# Mutating an antibody Fv against a desulfoferrodoxin domain protein

The target was a desulfoferrodoxin ferrous iron-binding domain-containing protein.

Target sequence: MPKINKYVDIDTVEREAKKDLIDRHSPFITVPGVAKKGEMLAVNVKMGQEYTHPDDFDHYIESITLYDGDTKLATATFVPGTLGNEKSHAEVTFNIRPMKKKLNLVAHGYCTKHGIWESTPEIVEVTE

Starting Fv, numbered sequentially along each chain: VH: EVQLVQSGAEVKKPGSSVKVSCKASGGNFRRLLISWVRQAPGQGLEWMGAIIPTHDATNYAQKFQGRVTITADESTSTAYMELSSLRSEDTAVYYCARRPLGPGDSWYWGQGTLVTVSS VL: NFMLTQPHSVSESPGKTVTISCTRSSGSIDENDVQWYQQRPGSAPTTVIYENSNRPSGVPDRFSGSIDSSSNSASLTISGLKTEDEADYYCQSFDSSSNSFVFGGGTKLTVL

In silico complex, binder last:
Amino acid sequence: MPKINKYVDIDTVEREAKKDLIDRHSPFITVPGVAKKGEMLAVNVKMGQEYTHPDDFDHYIESITLYDGDTKLATATFVPGTLGNEKSHAEVTFNIRPMKKKLNLVAHGYCTKHGIWESTPEIVEVTE
Amino acid sequence: EVQLVQSGAEVKKPGSSVKVSCKASGGNFRRLLISWVRQAPGQGLEWMGAIIPTHDATNYAQKFQGRVTITADESTSTAYMELSSLRSEDTAVYYCARRPLGPGDSWYWGQGTLVTVSS
Amino acid sequence: NFMLTQPHSVSESPGKTVTISCTRSSGSIDENDVQWYQQRPGSAPTTVIYENSNRPSGVPDRFSGSIDSSSNSASLTISGLKTEDEADYYCQSFDSSSNSFVFGGGTKLTVL
Repeated sequence: MPKINKYVDIDTVEREAKKDLIDRHSPFITVPGVAKKGEMLAVNVKMGQEYTHPDDFDHYIESITLYDGDTKLATATFVPGTLGNEKSHAEVTFNIRPMKKKLNLVAHGYCTKHGIWESTPEIVEVTE
Repeated sequence: EVQLVQSGAEVKKPGSSVKVSCKASGGNFRRLLISWVRQAPGQGLEWMGAIIPTHDATNYAQKFQGRVTITADESTSTAYMELSSLRSEDTAVYYCARRPLGPGDSWYWGQGTLVTVSS
Repeated sequence: NFMLTQPHSVSESPGKTVTISCTRSSGSIDENDVQWYQQRPGSAPTTVIYENSNRPSGVPDRFSGSIDSSSNSASLTISGLKTEDEADYYCQSFDSSSNSFVFGGGTKLTVL
């Protein structure tokens, strides 16, 4: 199994010392709305909060995948150059329909040189 | 590991085109970055262009833009490089090389294909 | 756009250590990884170093790669030099501004 670089496993000293590298590779989840069972919920995933990632033919964010626990929900795939061949934030909004009380959202970003990076889990309570 | 086997040597006339093949075996052809590099006799390595088959994405060196076309056929796990409007200075050994999309192995090179352009 | 400059040739005796330099003309050598290839006469290139300092499986640990940010260069060092190391050596990096792979001019290593 390929190594997964989990944001939560990187201690705060290392995060600060390697802030650029860790930030630009890490996916960050935002759920701006309230989750209601059976209604569509927007889940935004953005690669990096402060630091942009290359969009080079040799080095780019190839995909972003959203999970609920161990269940894969959706994957977005990027072709190199779709972010203008410039450093950018790869970003996608997934629209999902929660059907249970609780979501344990986790995202993976895949870099063609630096592998798989996992977000902090985002726990979402789902109302009736 | 993915192995690369290229098509055989060719002799071409000026003004014609050549299409060199590079067959990959033993791996996931779609998940490769495949690069084409040539070497004129007694000279260094010169990058020509590359393809990522999973996206059908190509990128060409500016010197060859307009003369080179790189394609891939997933059903045969084969990449192609076509060079048009051949001149004598295009006489070279043409290599394909590959790496996987991801952290991992180094570049692996095909055996090379000699293309001779003569009148 | 940048160039990678290598010495045209280097020579050294068996058992000794040789270092081949690869200097980037503009922008930082730290910007993108450097690979090193060995090409014996009549053969295709083979990778001896990738991502600055990593050795592929099967490459002896007497081959090492390094980066020197102050001189804006990469180096390939071969210790315990053997006659079979006699070959051409190329460095390679990526130019983000032109989205292109860049090769150095090559260095002929002679083992005397």

All structures and effects described here were computed by prediction, not measured.

## Heavy-chain L101->I + light-chain D33->N

Heavy-chain L101 lay against target T112 and made a backbone hydrogen bond to target Y110, while light-chain D33 formed a salt bridge with target K113. The mutant was predicted to be strongly deleterious and could not be placed reliably. Losing the charge or branching the side chain nearer the backbone may have been responsible.

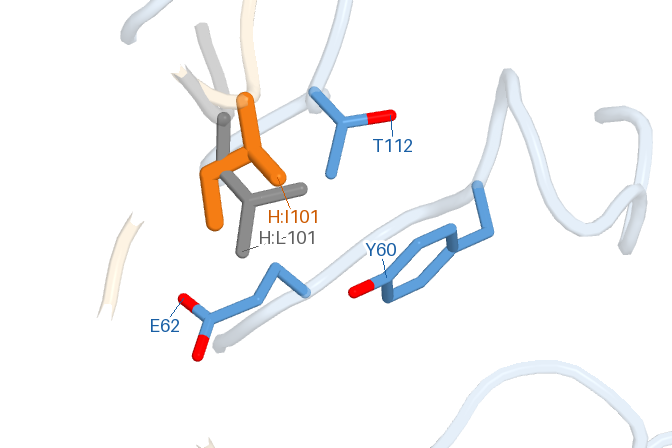
Heavy-chain L101->I overlaid on the parent pose near target Y60, E62 and T112, with the old side chain gray, the new one orange and target residues blue. Each close-up shows one of several predicted models, with close polar atoms joined by dashes; some don't hold up in repeat predictions, and the text doesn't count them.

## Heavy-chain P103->N

The proline rested against target H114 and G115. Its replacement was predicted to be neutral and was not kept. Asparagine only grazed target P2, K3, K113 and G115, but a new hydrogen bond from light-chain N99 to target N85 may have offset the lost contacts.

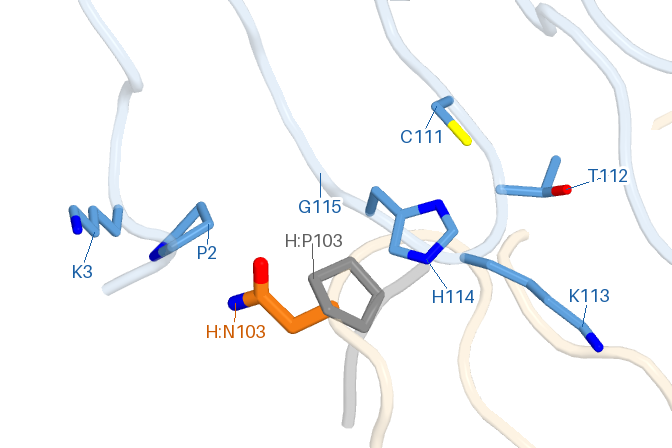
Heavy-chain P103->N with target P2, K3 and C111 through G115.

## Heavy-chain L33->F + I51->V + L101->F + G102->R

Heavy-chain L33 contacted target F57 and D58, and heavy-chain I51 brushed F57. The heavy-chain L101 and G102 backbones hydrogen-bonded to target Y110 and T112. The predicted effect was severely deleterious. No dependable pose emerged, perhaps because three larger side chains crowded the interface.

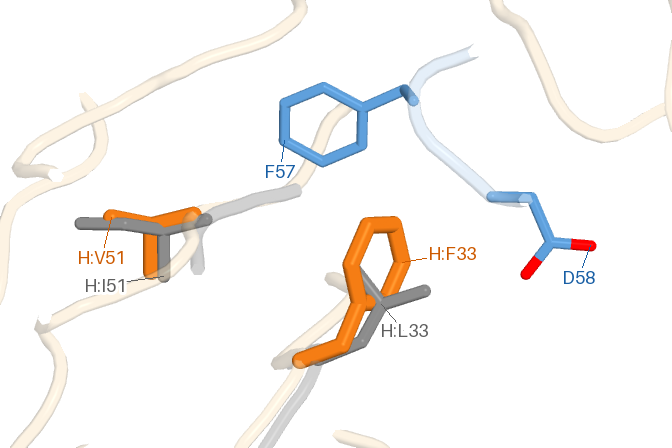
Heavy-chain L33->F + I51->V overlaid on the parent pose near target F57 and D58.

## Heavy-chain L32->F + T54->V + G102->S + light-chain D30->E

Of these residues, only heavy-chain G102 made a persistent contact, a backbone-to-backbone hydrogen bond with target T112. The combination was predicted to be beneficial and became the parent sequence.

Serine preserved that bond, heavy-chain V54 grazed target E62, and light-chain S96 settled against target D56. Some packing on target D58 was lost, as was a hydrogen bond from heavy-chain R99 to target T112. Serine may have steadied the loop, being less flexible than glycine, but its contribution was not isolated.

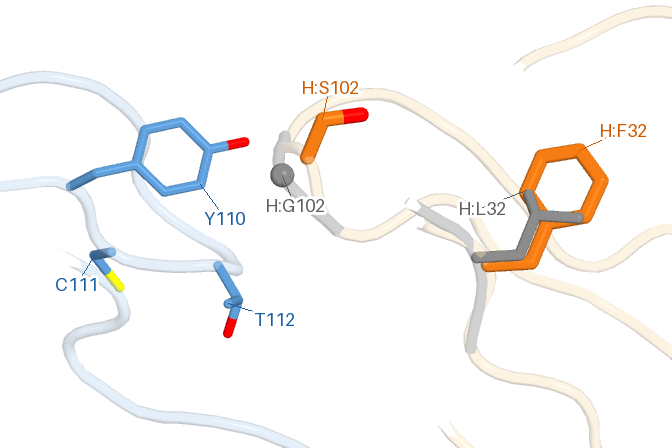
Heavy-chain G102->S + L32->F with target Y110, C111 and T112.

## Heavy-chain A50->E + S102->T + P103->L + light-chain F101->T

The heavy-chain residues met target F57, T112 and the H114/G115 pair, respectively, while light-chain F101 skimmed target D58. This set was predicted to be highly deleterious, leaving the binding mode uncertain. One possible cost was burying a charged glutamate beside an aromatic ring.

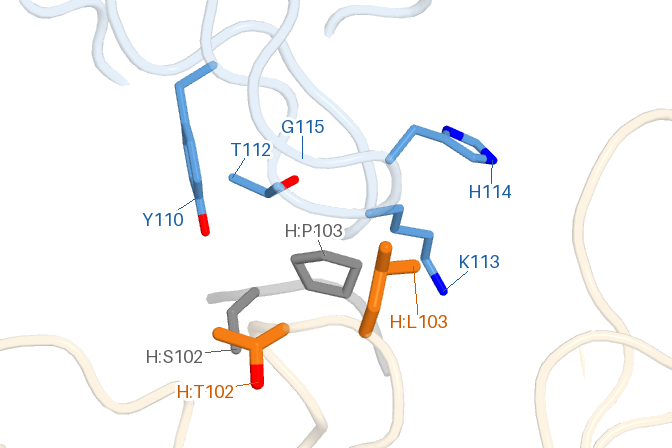
Heavy-chain P103->L + S102->T overlaid on the parent pose near target Y110 and T112 through G115.

## Heavy-chain T58->V + N59->F + L101->Y + light-chain F94->S

Heavy-chain N59 and, faintly, T58 touched target F57, and heavy-chain L101 engaged target Y110 and T112. Light-chain F94 covered target D56, F57 and D58. The prediction was strongly deleterious, with no trustworthy placement. Removing one ring and adding two elsewhere plausibly spoiled the fit.

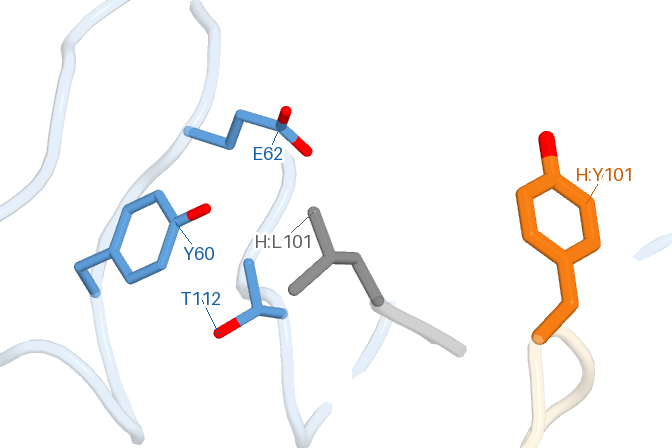
Heavy-chain L101->Y overlaid on the parent pose near target Y60, E62 and T112.

## Heavy-chain L33->D + S102->G + light-chain F94->N + N99->D

Heavy-chain L33 and light-chain F94 and N99 all bordered target F57, while heavy-chain S102 bonded to target T112. A large deleterious effect was predicted, and the pose was unresolved. The added carboxylates probably suited neither hydrophobic target F57 nor its acidic neighbors.

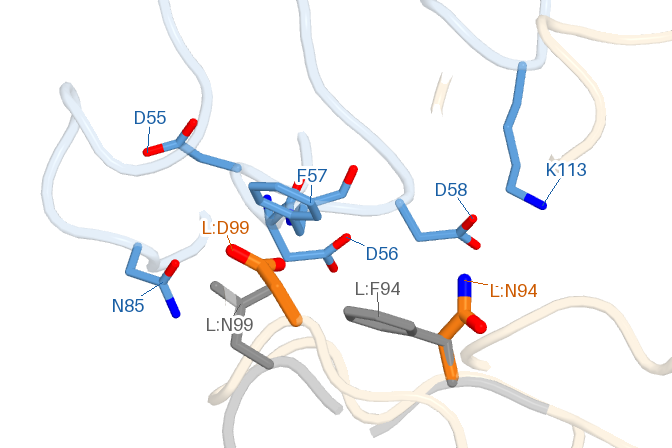
Light-chain N99->D + F94->N overlaid on the parent pose near target D55 through D58, N85 and K113.

## Heavy-chain R31->Q + A50->M + R99->Q + light-chain S96->N

Heavy-chain R31 and R99 formed salt bridges with target E62 and D58. Heavy-chain A50 touched target F57, and light-chain S96 hydrogen-bonded to target D56. Together the mutations were predicted to be severely deleterious. Without a reliable structure, lost charge pairing and crowding by methionine both remained possible causes.

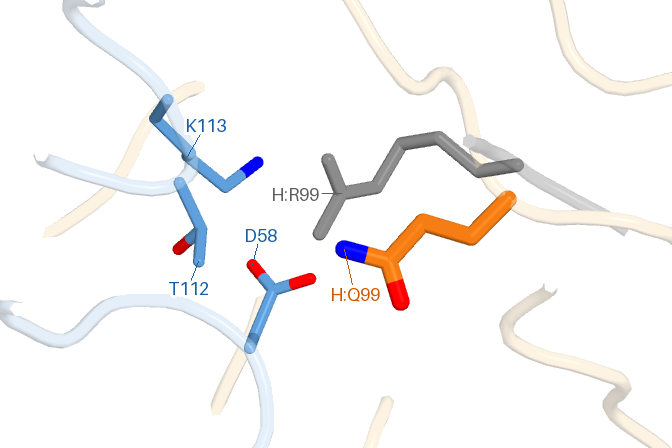
Heavy-chain R99->Q overlaid on the parent pose near target D58, T112 and K113.

## Heavy-chain L33->I + I52->F + S102->V + light-chain S96->R

Heavy-chain L33 and I52 lay against target F57, and the two serines bonded to target T112 and D56, respectively. This mutant was predicted to be strongly deleterious. Its placement was uncertain, possibly because three close contact sites had to accept more bulk.

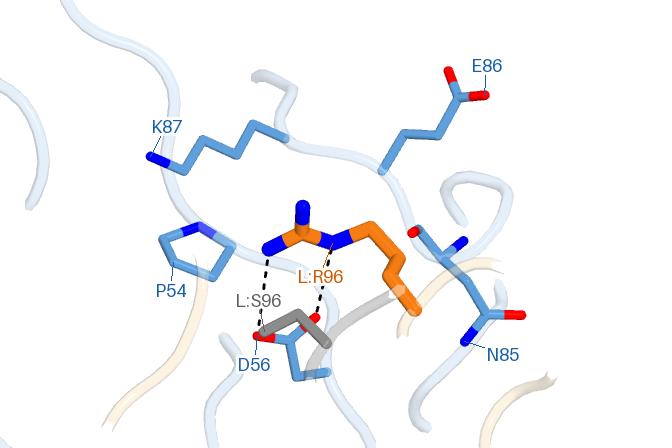
Light-chain S96->R with target P54, D56 and N85 through K87.

## Light-chain E31->D + F101->Y

Light-chain E31 had no lasting contact, and light-chain F101 only skimmed target D58. The pair was predicted to be beneficial and joined the parent sequence.

Tyrosine both pressed against target D58 and hydrogen-bonded to it, and heavy-chain L33 regained contact there. Heavy-chain R99 lost its salt bridge to that aspartate, and light-chain S96 its packing against target D56. A hydroxyl donor suits an acidic partner and likely helped, although neither mutation was tested alone.

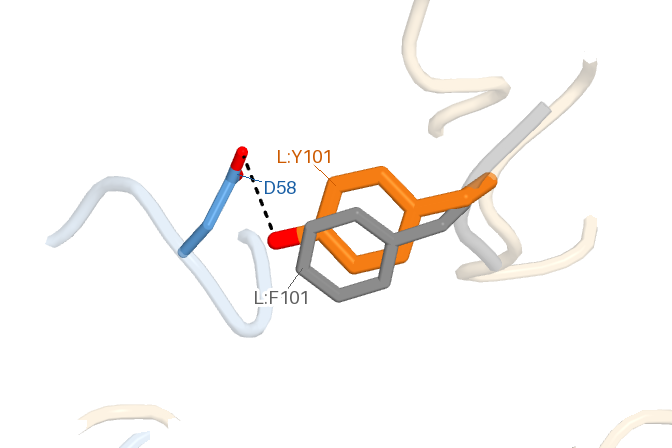
Light-chain F101->Y with target D58.

## Heavy-chain R31->L + A50->I

The arginine paired with target E62, and the alanine touched target F57. Replacing both was predicted to be highly deleterious. Leucine made no stable contact, and heavy-chain H55 also lost hold of target E62. Isoleucine still met target F57, but heavy-chain L33 no longer did. These losses apparently outweighed new packing against target Y60, P80 and K113.

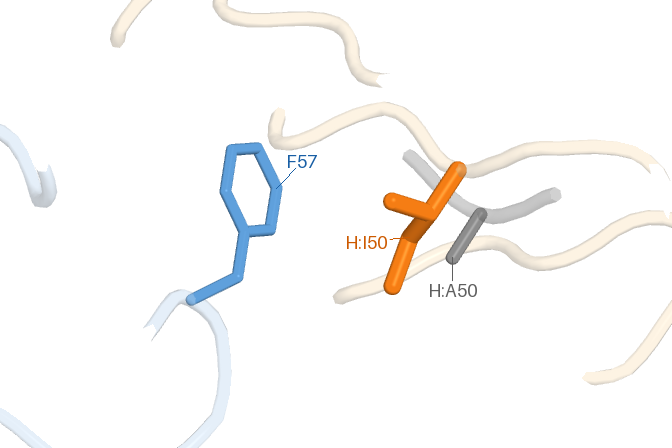
Heavy-chain A50->I with target F57.

## Heavy-chain L33->N

The leucine spanned target F57 and D58. This mutation was predicted to be deleterious. Asparagine kept only the F57 contact, and light-chain Y101 lost its hydrogen bond to target D58, suggesting that leucine helped position this target loop.

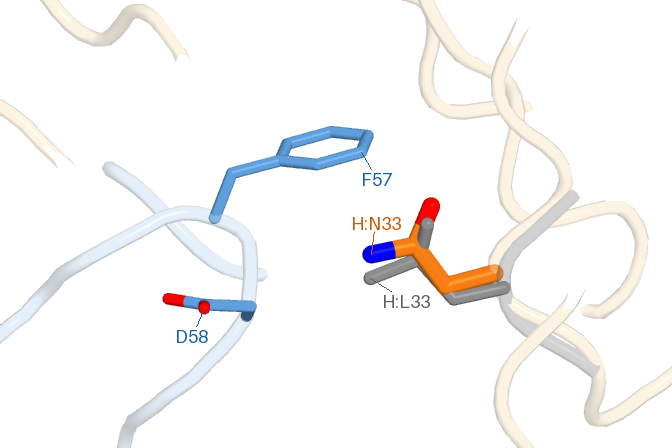
Heavy-chain L33->N with target F57 and D58.

## Heavy-chain S102->L

The serine shared a backbone hydrogen bond with target T112. Leucine was predicted to be strongly deleterious. The bond survived, so the contacts did not explain the result, though the loop may accommodate only small residues here.

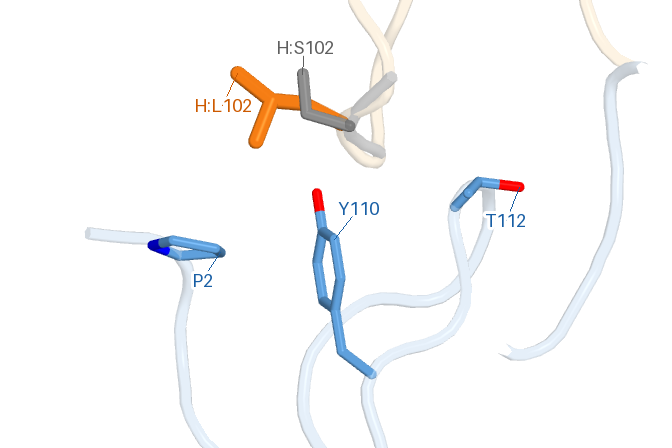
Heavy-chain S102->L with target P2, Y110 and T112.

## Heavy-chain L33->F + N59->D

Both residues flanked target F57, with leucine also reaching target D58. The predicted outcome was severely deleterious, without a credible pose. The ring may have been too large, or the carboxylate repelled by the acidic target loop.

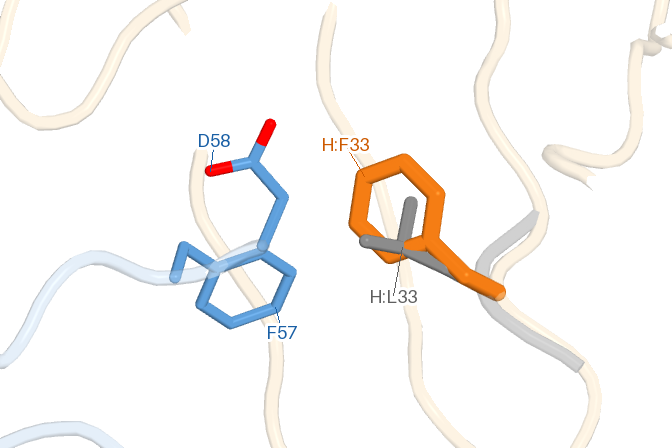
Heavy-chain L33->F overlaid on the parent pose near target F57 and D58.

## Heavy-chain H55->Y + light-chain Y101->R

Heavy-chain H55 hydrogen-bonded to target Y60 and E62 and touched target V79, while light-chain Y101 bonded to target D58. The mutations were predicted to be highly deleterious, and no reliable complex emerged. Although arginine complements aspartate in charge, either replacement may have lacked the geometry for the original bonds.

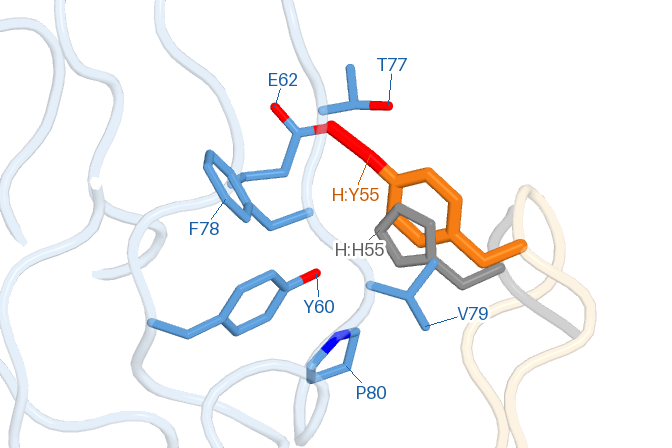
Heavy-chain H55->Y with target Y60, E62 and T77 through P80.

## Heavy-chain P100->A

This proline had no consistent contact with the target. Alanine was predicted to be beneficial and was carried forward. It made no steady contact either, while heavy-chain R99 lost a hydrogen bond to the target D58 backbone and approached the like-charged target K113. The contacts therefore did not explain the gain, but removing proline may have relaxed the loop.

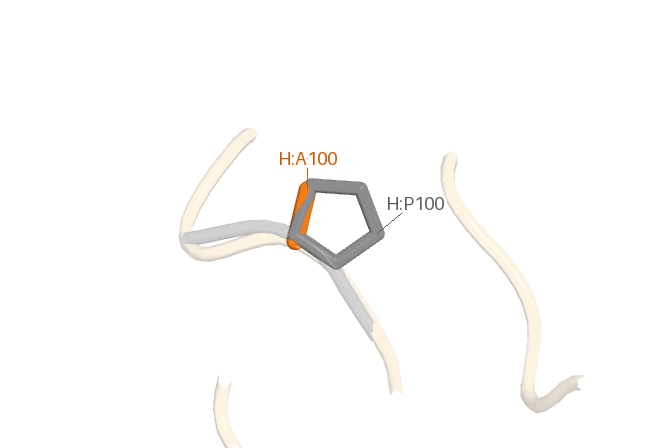
Heavy-chain P100->A, with no target residue near enough to draw.

## The resulting design

The best design carried heavy-chain L32->F + T54->V + P100->A + G102->S and light-chain D30->E + E31->D + F101->Y. Together these were predicted to be strongly beneficial relative to the start, with moderate confidence in the modelled interface.

Final sequence: VH: EVQLVQSGAEVKKPGSSVKVSCKASGGNFRRFLISWVRQAPGQGLEWMGAIIPVHDATNYAQKFQGRVTITADESTSTAYMELSSLRSEDTAVYYCARRALSPGDSWYWGQGTLVTVSS VL: NFMLTQPHSVSESPGKTVTISCTRSSGSIEDNDVQWYQQRPGSAPTTVIYENSNRPSGVPDRFSGSIDSSSNSASLTISGLKTEDEADYYCQSFDSSSNSYVFGGGTKLTVL

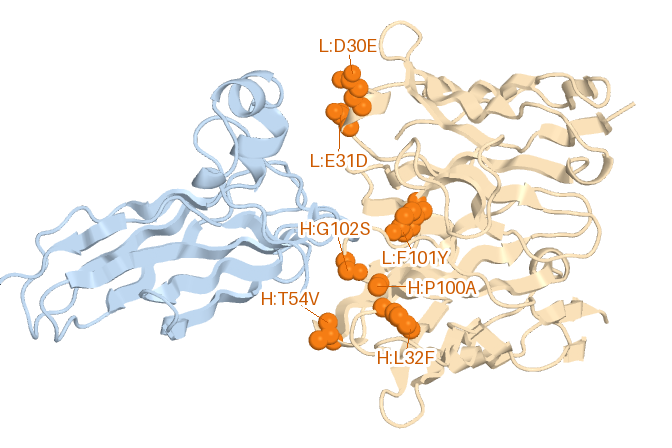
The final complex, with the target pale blue, the binder pale orange and mutated side chains as orange spheres.

## What the predictions favored

The predictions favored a snug, uncharged pocket around target F57, lined by heavy-chain L33, A50, I52 and N59 and light-chain F94. Target D56 and D58 suited hydroxyl donors at light-chain S96 and Y101. Heavy-chain R31 and H55 supplied a positive charge and a hydrogen bond to target E62, while acidic light-chain D31 and D33 paired with target K87 and K113 in the final model.

Along target Y110 and T112, the favored design made backbone bonds through heavy-chain L101 and S102, with alanine preferred to proline at heavy-chain 100. Heavy-chain 103 tolerated proline or asparagine.

Single mutations argued against bulk at heavy-chain 102 and polar asparagine at heavy-chain 33. Combined mutations suggested, less directly, avoiding extra bulk or negative charge around target F57 and avoiding loss of the salt bridges to target E62 and K113.